A tryptophan at the end of a helix, flanked by a threonine and a short glycine-arginine loop, marks the site on this target, a DUF3145 domain-containing protein from Propionibacteriaceae. The binder is a nanobody, numbered sequentially along its chain. All structures and binding outcomes here are computed by a model, and none is measured by experiment.

The target sequence is MKQYAHQVSGMLYIHSAPTALRAHIEWAADAAVTLPMGLGWQRQPVDGSWRVETHWQGDAEGAAGLVSTLATWGRLRLEVTVDPSPCGTGHRWSVTPELGIFSADTNEIGDVVVDENRLRQAMVRARSQGEPLETEIADLLGEPWDVELEPFRACDPDLDVSWLGSQVG

The starting nanobody is QVQLVESGGGLVQAGGSLRLSCAASGSISSFSPLGWYRQAPGKERELVAAINTDLDSTYYADSVKGRFTISRDNAKNTVYLQMNSLKPEDTAVYYCAALSRYDGNFYWGQGTQVTVSS

Folding the sequences together gives this model.
Amino acid sequence: MKQYAHQVSGMLYIHSAPTALRAHIEWAADAAVTLPMGLGWQRQPVDGSWRVETHWQGDAEGAAGLVSTLATWGRLRLEVTVDPSPCGTGHRWSVTPELGIFSADTNEIGDVVVDENRLRQAMVRARSQGEPLETEIADLLGEPWDVELEPFRACDPDLDVSWLGSQVG
Amino acid sequence: QVQLVESGGGLVQAGGSLRLSCAASGSISSFSPLGWYRQAPGKERELVAAINTDLDSTYYADSVKGRFTISRDNAKNTVYLQMNSLKPEDTAVYYCAALSRYDGNFYWGQGTQVTVSS
């Protein structure tokens, strides 16, 4: 029986995984969090890879460790969420090979929350590096990851999700 | 470019043993995950055993637990698969495969045939 001190739950979305890495993902996830028996991998038509989504239970440290491990492989497109609770905010990780890890707290409806320190650092970076502040804010909100992931999110054959983003990717 | 070269396959009677070797052209400490796959005629390629060097842990498919052992020798840049108590069902082409952290690519060896006669 798993001891419940800081137990949370959430979703694991693997949007794109090479065939060879599926079993490795299952192994890493099972070591880090509690999953249902057997993952139901489905074809990802966007790139001929594999996708799966499933709920998980565990703690936030396990989820963060899983994200870190999978991200180091540099081959996966994935997201992990932590459900909000009365005692804590939700959380979101998004990972792509090109961008690496996006990590942010989320509120009760799933919107990204940007803390004061991160916002102040973005203002400093915009001034010192000559980047538009709008670009720094987009990065804090995870918009570049959303752009890359959107085509892969919309692959459910029973669901028309063109309203979620760019239709052709 | 990383190269993986398997050796040690062959014909063996049921109940026998074989040891497969996979030599890498680069440091195997830069590969994770890495492991052995097999593919029988007409079947999908399946993961048999793997090492995750970040977790310092190993994985085995249920069909080979207790019979197969994966190991590595970082000094020789070699991964091994010790296969004991072989069964005809283990007959397949065995592939070494690894994910390189250097370039993010997944590399496959050419494969080595293992045939287990009854």
């Amino acid at each position: 029986m798993k001891q419940y001190a800081h137990q949370v739950s959430g979703m694991l979305y693997i949007h794109s995984a090479p065939t060879a890495l599926r079993a490795h993902i299952e192994w890493a996830a099972d070591a880090a969090v509690t999953l249902p028996m057997g993952l139901g991998w489905q074809r990802q038509p966007v790139d001929g890879s594999w996708r799966v989504e499933t709920h998980w239970q565990g703690d936030a440290e396990g989820a963060a460790g899983l994200v870190s491990t999978l991200a180091t492989w540099g081959r996966l497109r994935l997201e992990v969420t932590v459900d909000p609770s009365p005692c804590g905010t939700g959380h979101r990780w998004s990972v792509t090979p090109e961008l690496g890890i996006f990590s942010a707290d989320t509120n009760e409806i799933g919107d990204v929350v940007v803390d004061e320190n991160r916002l102040r650092q973005a203002m400093v970076r915009a001034r010192s590096q000559g980047e538009p502040l709008e670009t720094e804010i987009a990065d804090l909100l995870g918009e570049p990851w959303d752009v890359e992931l959107e085509p892969f999110r919309a692959c459910d054959p029973d669901l028309d999700v063109s309203w979620l983003g760019s239709q052709v990717g | 470019q990383v190269q993986l070269v398997e050796s040690g396959g062959g014909l063996v009677q049921a109940g026998g043993s074989l040891r497969l070797s996979c030599a890498a052209s680069g440091s195997i400490s830069s590969f994770s995950p890495l492991g052995w796959y097999r593919q029988a005629p007409g079947k999908e390629r399946e993961l048999v055993a793997a090492i995750n060097t970040d977790l310092d842990s190993t994985y085995y498919a249920d069909s080979v637990k207790g019979r197969f052992t994966i190991s590595r020798d970082n000094a020789k840049n070699t991964v091994y698969l010790q296969m004991n108590s072989l069964k005809p069902e283990d007959t397949a082409v065995y592939y070494c495969a690894a994910l390189s952290r250097y370039d993010g690519n997944f590399y496959w060896g050419q494969g080595t045939q293992v045939t287990v006669s009854s």

That tryptophan is the target's Trp73, and a second helix presents Ala20, Leu21, Ala23, His24 and Trp27. The nanobody's Pro33, in CDR1, rests against Leu21, His24 and Trp73. From its framework, Tyr37 hydrogen bonds to His24 and the Ala20 backbone, Leu47 meets Ala23 and His24, and Trp108 covers Ala20. Its CDR2 lies on Trp27, while CDR3 reaches Ala20, Leu21, Trp73 and Arg75. Every mutation is made in the nanobody, and each step is compared with the current lead, initially the starting design.

The first step changes asparagine 52 to isoleucine, tyrosine 102 to glutamate and glycine 104 to serine, and predicted binding strength shrinks. In the lead, Asn52 of CDR2 lies against the target's Trp27, while in CDR3 Gly104 grazes Arg75 and Tyr102 has no lasting contact. The variant cannot be placed confidently, so the cause is unclear, and it is set aside.

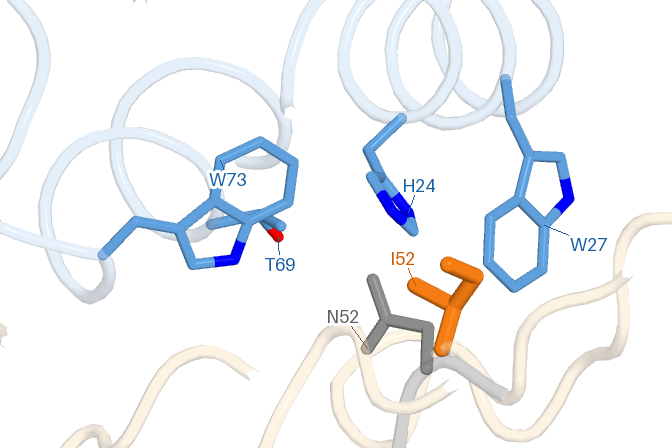
Asparagine 52 to isoleucine, overlaid on the lead's pose near His24, Trp27, Thr69 and Trp73, with the old side chain gray, the new one orange and target residues blue. Each close-up shows one of several predicted models, with close polar atoms joined by dashes; the text goes by what most predictions agree on, which may be fewer bonds.

Changing serine 32 to phenylalanine and threonine 58 to tryptophan would seem to leave predicted affinity lower. Ser32 in CDR1 has no consistent contact, and Thr58 in CDR2 only brushes the target's Trp27. Two large rings may be hard to accommodate at the interface's edge, though no reliable pose confirms this. Neither is kept.

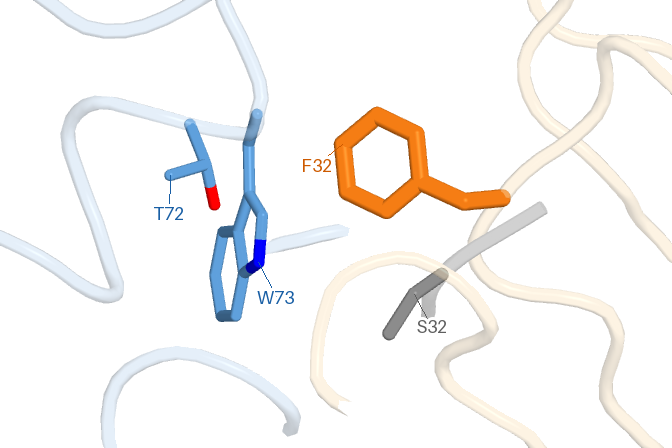
Serine 32 to phenylalanine, with the target's Thr72 and Trp73.

Once isoleucine 51 is changed to valine, the modelled interaction persists about as before. This CDR2 residue goes from no regular contact to a faint touch on the target's Trp27. Both side chains are branched and hydrophobic, and the missing carbon appears to matter little. The lead retains Ile51.

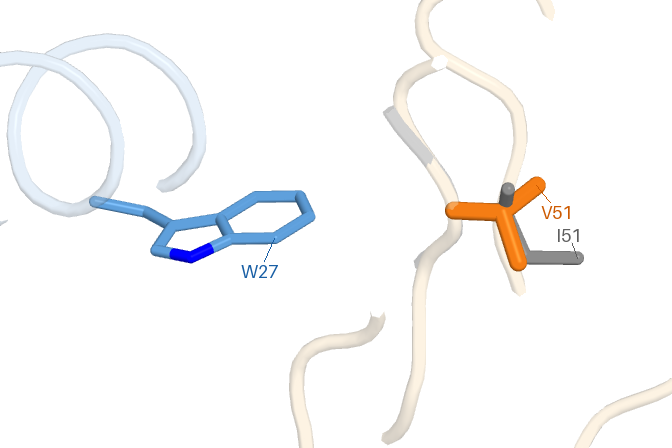
Isoleucine 51 to valine, with the target's Trp27.

Introduced into the current lead, alanine 50 to methionine produces a large loss in predicted binding. The methyl group of Ala50, in CDR2, just reaches the target's His24 and Trp27, and methionine leaves no dependable pose. A light contact need not mean spare room: these rings probably leave too little for a long side chain. Ala50 stays.

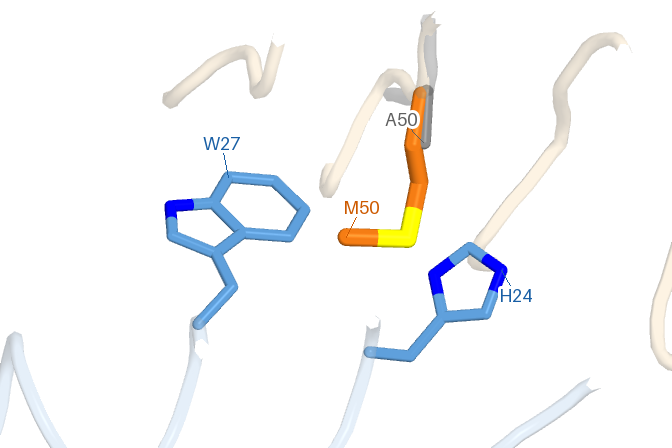
Alanine 50 to methionine, overlaid on the lead's pose beside the target's His24 and Trp27.

Per the model, combining isoleucine 51 to valine, aspartate 54 to glutamine and leucine 99 to arginine sharply lowers affinity. The valine is harmless alone, which directs suspicion to the others. Asp54 in CDR2 only skims the target's Thr72, but Leu99 in CDR3 sits against Trp73 and Arg75, where another positive charge could be repelled. With no settled pose this remains an inference, and the set is dropped.

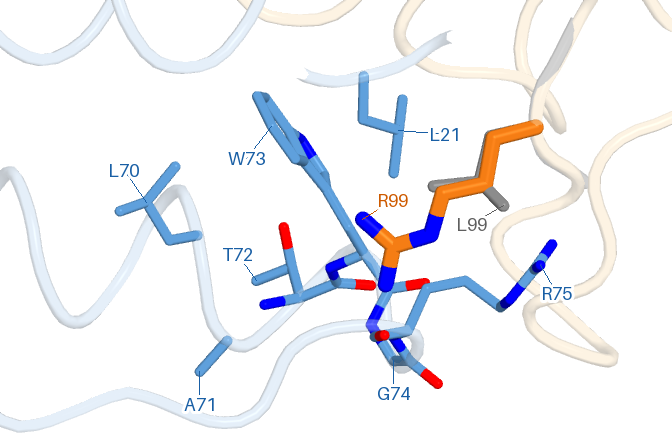
Leucine 99 to arginine, overlaid on the lead's pose near the target's Leu21, Trp73 and Arg75.

The leucine 99 to valine variant's predicted affinity decreases. Valine is still hydrophobic, but it is shorter and branches nearer the backbone. Its placement is uncertain, and it may fail to reach the target's Trp73 and Arg75 as leucine does. Leu99 remains.

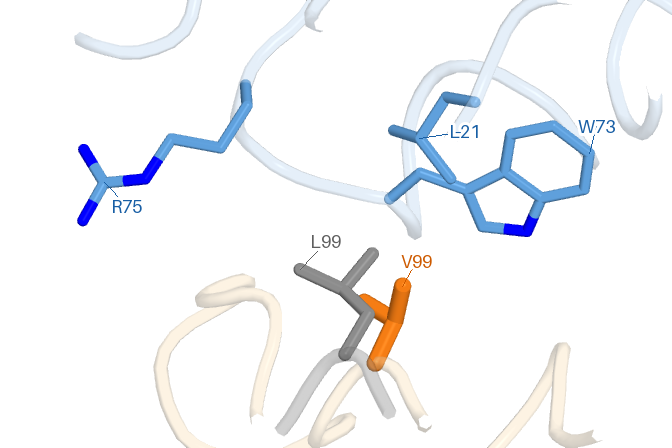
Leucine 99 to valine, with the target's Leu21, Trp73 and Arg75.

For the variant with serine 32 to aspartate, arginine 101 to glutamate and phenylalanine 106 to tyrosine, computed binding strength shrinks greatly. In the lead's CDR3, Arg101 lightly touches the target's Thr72 and Phe106 covers Ala20 and Leu21, while Ser32 makes no steady contact. A hydroxyl on that nonpolar patch could be costly, as could the added negative charge, but the model finds no convincing arrangement to examine. All three are discarded.

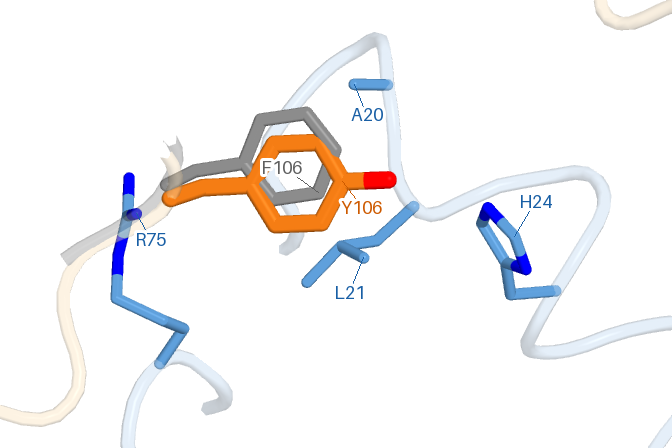
Phenylalanine 106 to tyrosine, overlaid on the lead's pose near the target's Ala20, Leu21, His24 and Arg75.

It would seem that asparagine 105 to aspartate leaves predicted affinity about where it was. Both versions of this CDR3 residue only graze the target's Arg75. An acid near an arginine suggests a salt bridge, but none appears, and the lead keeps Asn105.

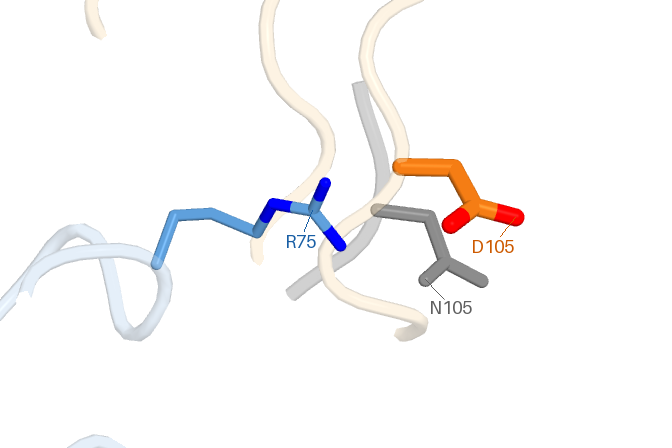
Asparagine 105 to aspartate, with the target's Arg75.

Once glycine 104 to serine is introduced alone, the modelled interaction strengthens. Where glycine scarcely meets the target's Arg75, serine hydrogen bonds to the Trp73 backbone, nestles against Gly74 and Arg75, and bonds to Arg75 through its own backbone. The nanobody's Ala50 also settles onto Trp27. A small hydroxyl seems well suited to the exposed backbone at a helix end. This variant becomes the current lead, suggesting that the first step's loss involved the serine's companion mutations.

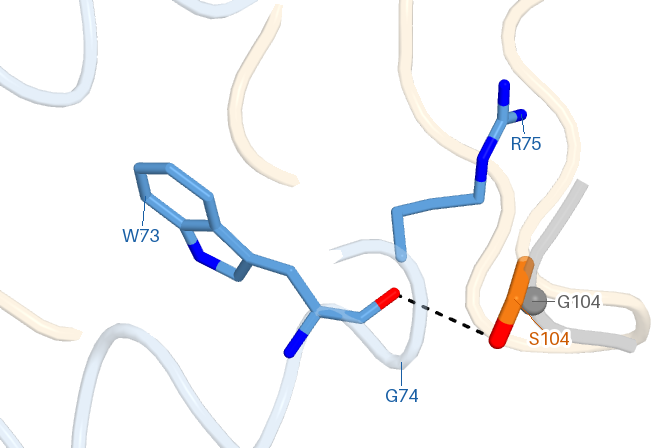
Glycine 104 to serine, with the target's Trp73, Gly74 and Arg75.

Introduced together into CDR2, asparagine 52 to leucine, aspartate 54 to glutamate and leucine 55 to methionine produce a gain in predicted binding. In the Ser104 lead, Asn52 only brushes the target's Trp73, whereas Leu52 fits against both Trp73 and Ala28. The longer Glu54 trades aspartate's hydrogen bond to Thr72 for one to Trp73 and leans on Thr69. Met55 preserves leucine's contacts with Ala28 and Thr69. Elsewhere, the nanobody's Pro33, Tyr59 and Arg101 pick up contacts with Leu21, Ala31 and Thr72, respectively. Fuller coverage of the two helices plausibly explains the gain, though no single mutation can claim it. All three are carried forward.

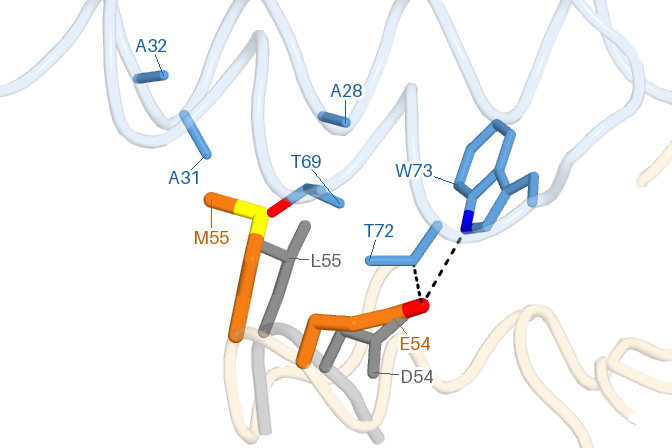
Aspartate 54 to glutamate and leucine 55 to methionine, with target residues including Ala28, Thr69, Thr72 and Trp73.

Per the model, proline 33 to leucine greatly lowers affinity. Proline's compact ring touches the target's Leu21, His24 and Trp73 at once while restraining the CDR1 backbone. Leucine gives no trustworthy pose, perhaps because it supplies neither that shape nor that stiffness. Pro33 is retained.

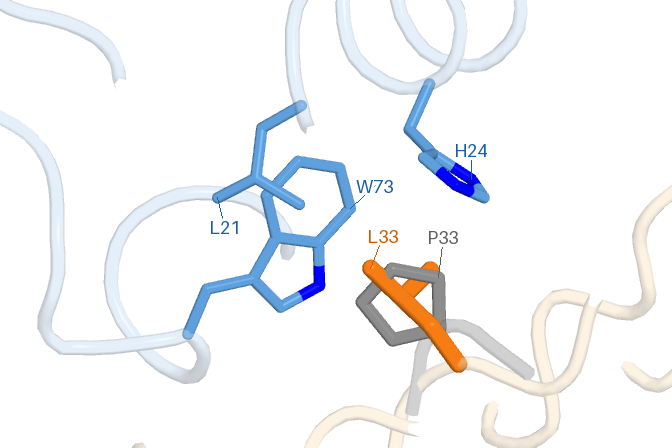
Proline 33 to leucine, with the target's Leu21, His24 and Trp73.

With tyrosine 59 to phenylalanine and phenylalanine 106 to methionine, predicted affinity increases. Phe59 in CDR2 lies on the target's Trp27 and Ala31 just as tyrosine does, without the hydroxyl. Met106 keeps the contact with Leu21 but gives up Ala20. These contacts do not explain the gain, although a less polar ring and a more adaptable chain might each suit a nonpolar surface. Both enter the current lead.

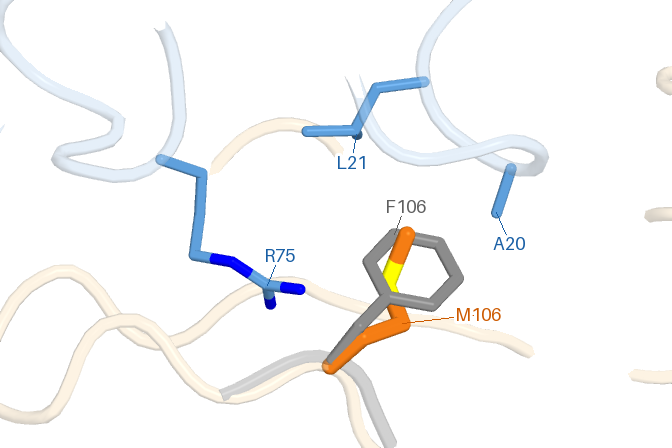
Phenylalanine 106 to methionine, with the target's Ala20, Leu21 and Arg75.

For the proline 33 to alanine variant, predicted binding strength falls steeply. The model can no longer seat the nanobody with confidence, so proline's fit against the target's Leu21, His24 and Trp73 has no clear replacement. Since a smaller and a larger side chain both fare badly, the ring itself probably matters, and it stays.

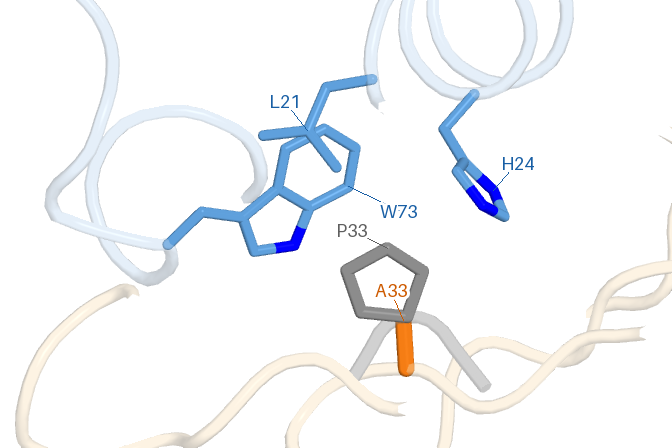
Proline 33 to alanine, overlaid on the lead's pose beside the target's Leu21, His24 and Trp73.

Changing alanine 50 to proline, leucine 99 to proline and serine 104 to aspartate would seem to leave computed affinity far lower. These positions hold the target's Trp27, Trp73 and the loop through Arg75. Prolines remove backbone hydrogen bond donors and may distort the nanobody, while aspartate cannot ordinarily donate a hydrogen bond as serine's hydroxyl can. No firm pose separates these possibilities, and the lead is unchanged.

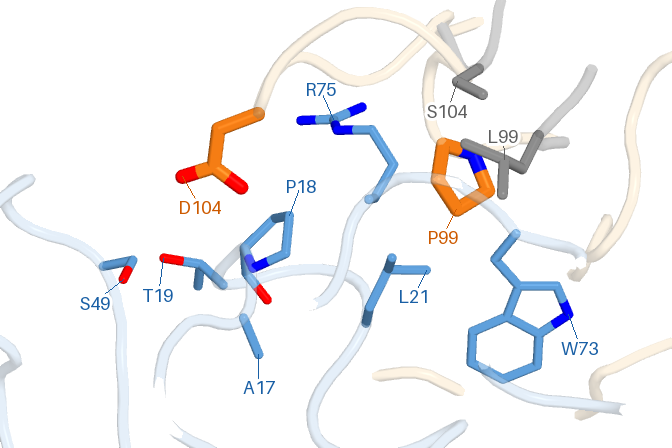
Serine 104 to aspartate and leucine 99 to proline, overlaid on the lead's pose near target residues including Leu21, Trp73 and Arg75.

Once serine 32 to isoleucine is introduced, the predicted interaction weakens severely. Serine barely reaches the target's Trp73, and isoleucine makes fuller contact with Thr72 and Trp73. However, the nanobody's Pro33 loses Leu21, His24 and Trp73, while its Leu34 moves onto Leu21 and His24, forming a backbone hydrogen bond to the histidine. CDR1 appears to shift, and the new contacts apparently cannot repay the displaced proline. Ser32 is kept.

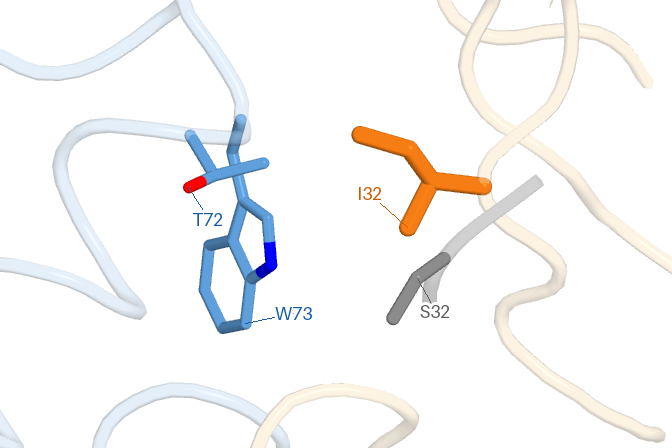
Serine 32 to isoleucine, with the target's Thr72 and Trp73.

Introduced into the current lead, leucine 99 to phenylalanine produces a heavy loss in modelled binding and is not adopted. The variant has no well-defined pose, but a broad, rigid ring may crowd the space leucine fills against the target's Trp73 and Arg75. Taken with the valine result, this suggests a position that selects for size and shape.

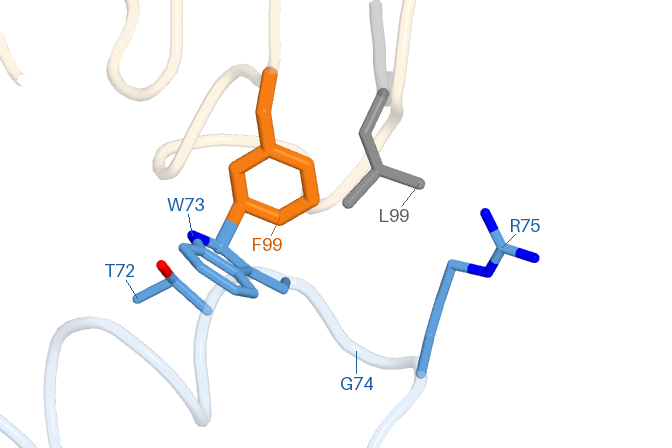
Leucine 99 to phenylalanine, with the target's Thr72, Trp73, Gly74 and Arg75.

Per the model, pairing phenylalanine 59 to tyrosine with serine 104 to asparagine lowers affinity substantially. Tyr59 keeps the contacts with the target's Trp27 and Ala31. Asn104 retains Gly74 and the backbone hydrogen bond to Arg75, but loses the bond to Trp73 and the snug fit against Arg75. The nanobody's Glu54 gains a hydrogen bond to Thr72. The weaker grip on the loop is a plausible cause, though the restored hydroxyl may contribute. Neither mutation is taken forward.

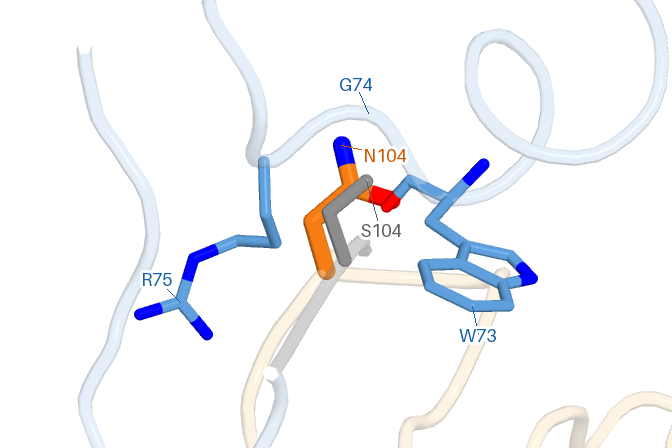
Serine 104 to asparagine, with the target's Trp73, Gly74 and Arg75.

With proline 33 to leucine, glutamate 54 to aspartate and phenylalanine 59 to tyrosine, predicted affinity decreases sharply. Leu33 touches the target's His24 and Trp73 but misses Leu21. The shorter Asp54 loses Thr69 and the hydrogen bond to Trp73, and only skims Thr72, while Tyr59 still covers Trp27 and Ala31. Leu33 is damaging even alone, so the cost of the other two is unknown. The lead stands.

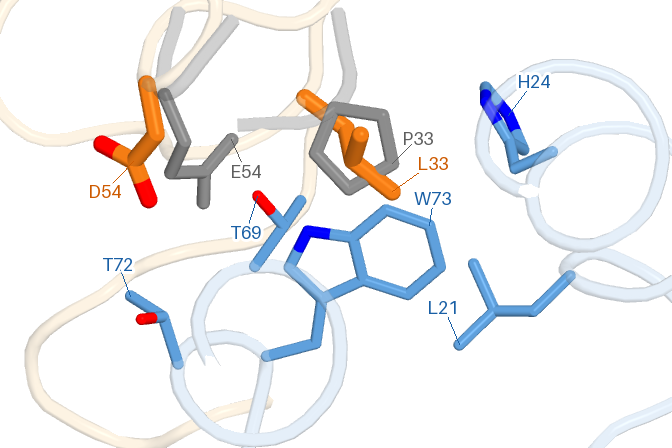
Proline 33 to leucine and glutamate 54 to aspartate, with the target's Leu21, His24, Thr69, Thr72 and Trp73.

The best design overall carries Leu52, Glu54, Met55, Phe59, Ser104 and Met106. It has a confidently modelled interface and is predicted to bind far better than the starting nanobody.

Its sequence is QVQLVESGGGLVQAGGSLRLSCAASGSISSFSPLGWYRQAPGKERELVAAILTEMDSTFYADSVKGRFTISRDNAKNTVYLQMNSLKPEDTAVYYCAALSRYDSNMYWGQGTQVTVSS

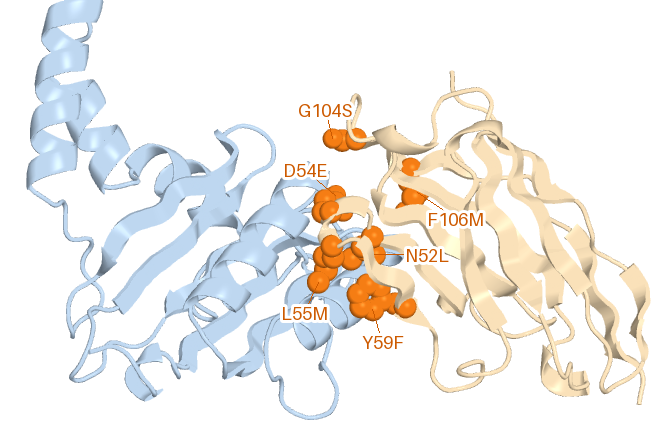
The whole final complex, with the target pale blue, the nanobody pale orange and the side chains that differ from the start as orange spheres.

Against this target, the predictions favor a close fit around Trp73: the nanobody's rigid Pro33 spanning Leu21, His24 and Trp73, its medium-sized Leu99 against Trp73 and Arg75, and its small, polar Ser104 bonding to the helix end and loop. In CDR2 they favor a small Ala50 beside Trp27, nonpolar Leu52, Met55 and Phe59 over Trp27, Ala28 and Ala31, and a Glu54 long enough to hydrogen bond to Trp73. Met106 in CDR3 covers Leu21. Apart from Ser104, the new residues are supported only in groups. The framework's Tyr37, Leu47 and Trp108 hold the helix around Ala20 and His24, though no step tests them.

The predictions argue against replacing the nanobody's Pro33, resizing Leu99, or adding bulk at positions 32 and 50. New contacts seem worthwhile only when the existing fit around the target's Trp73 survives.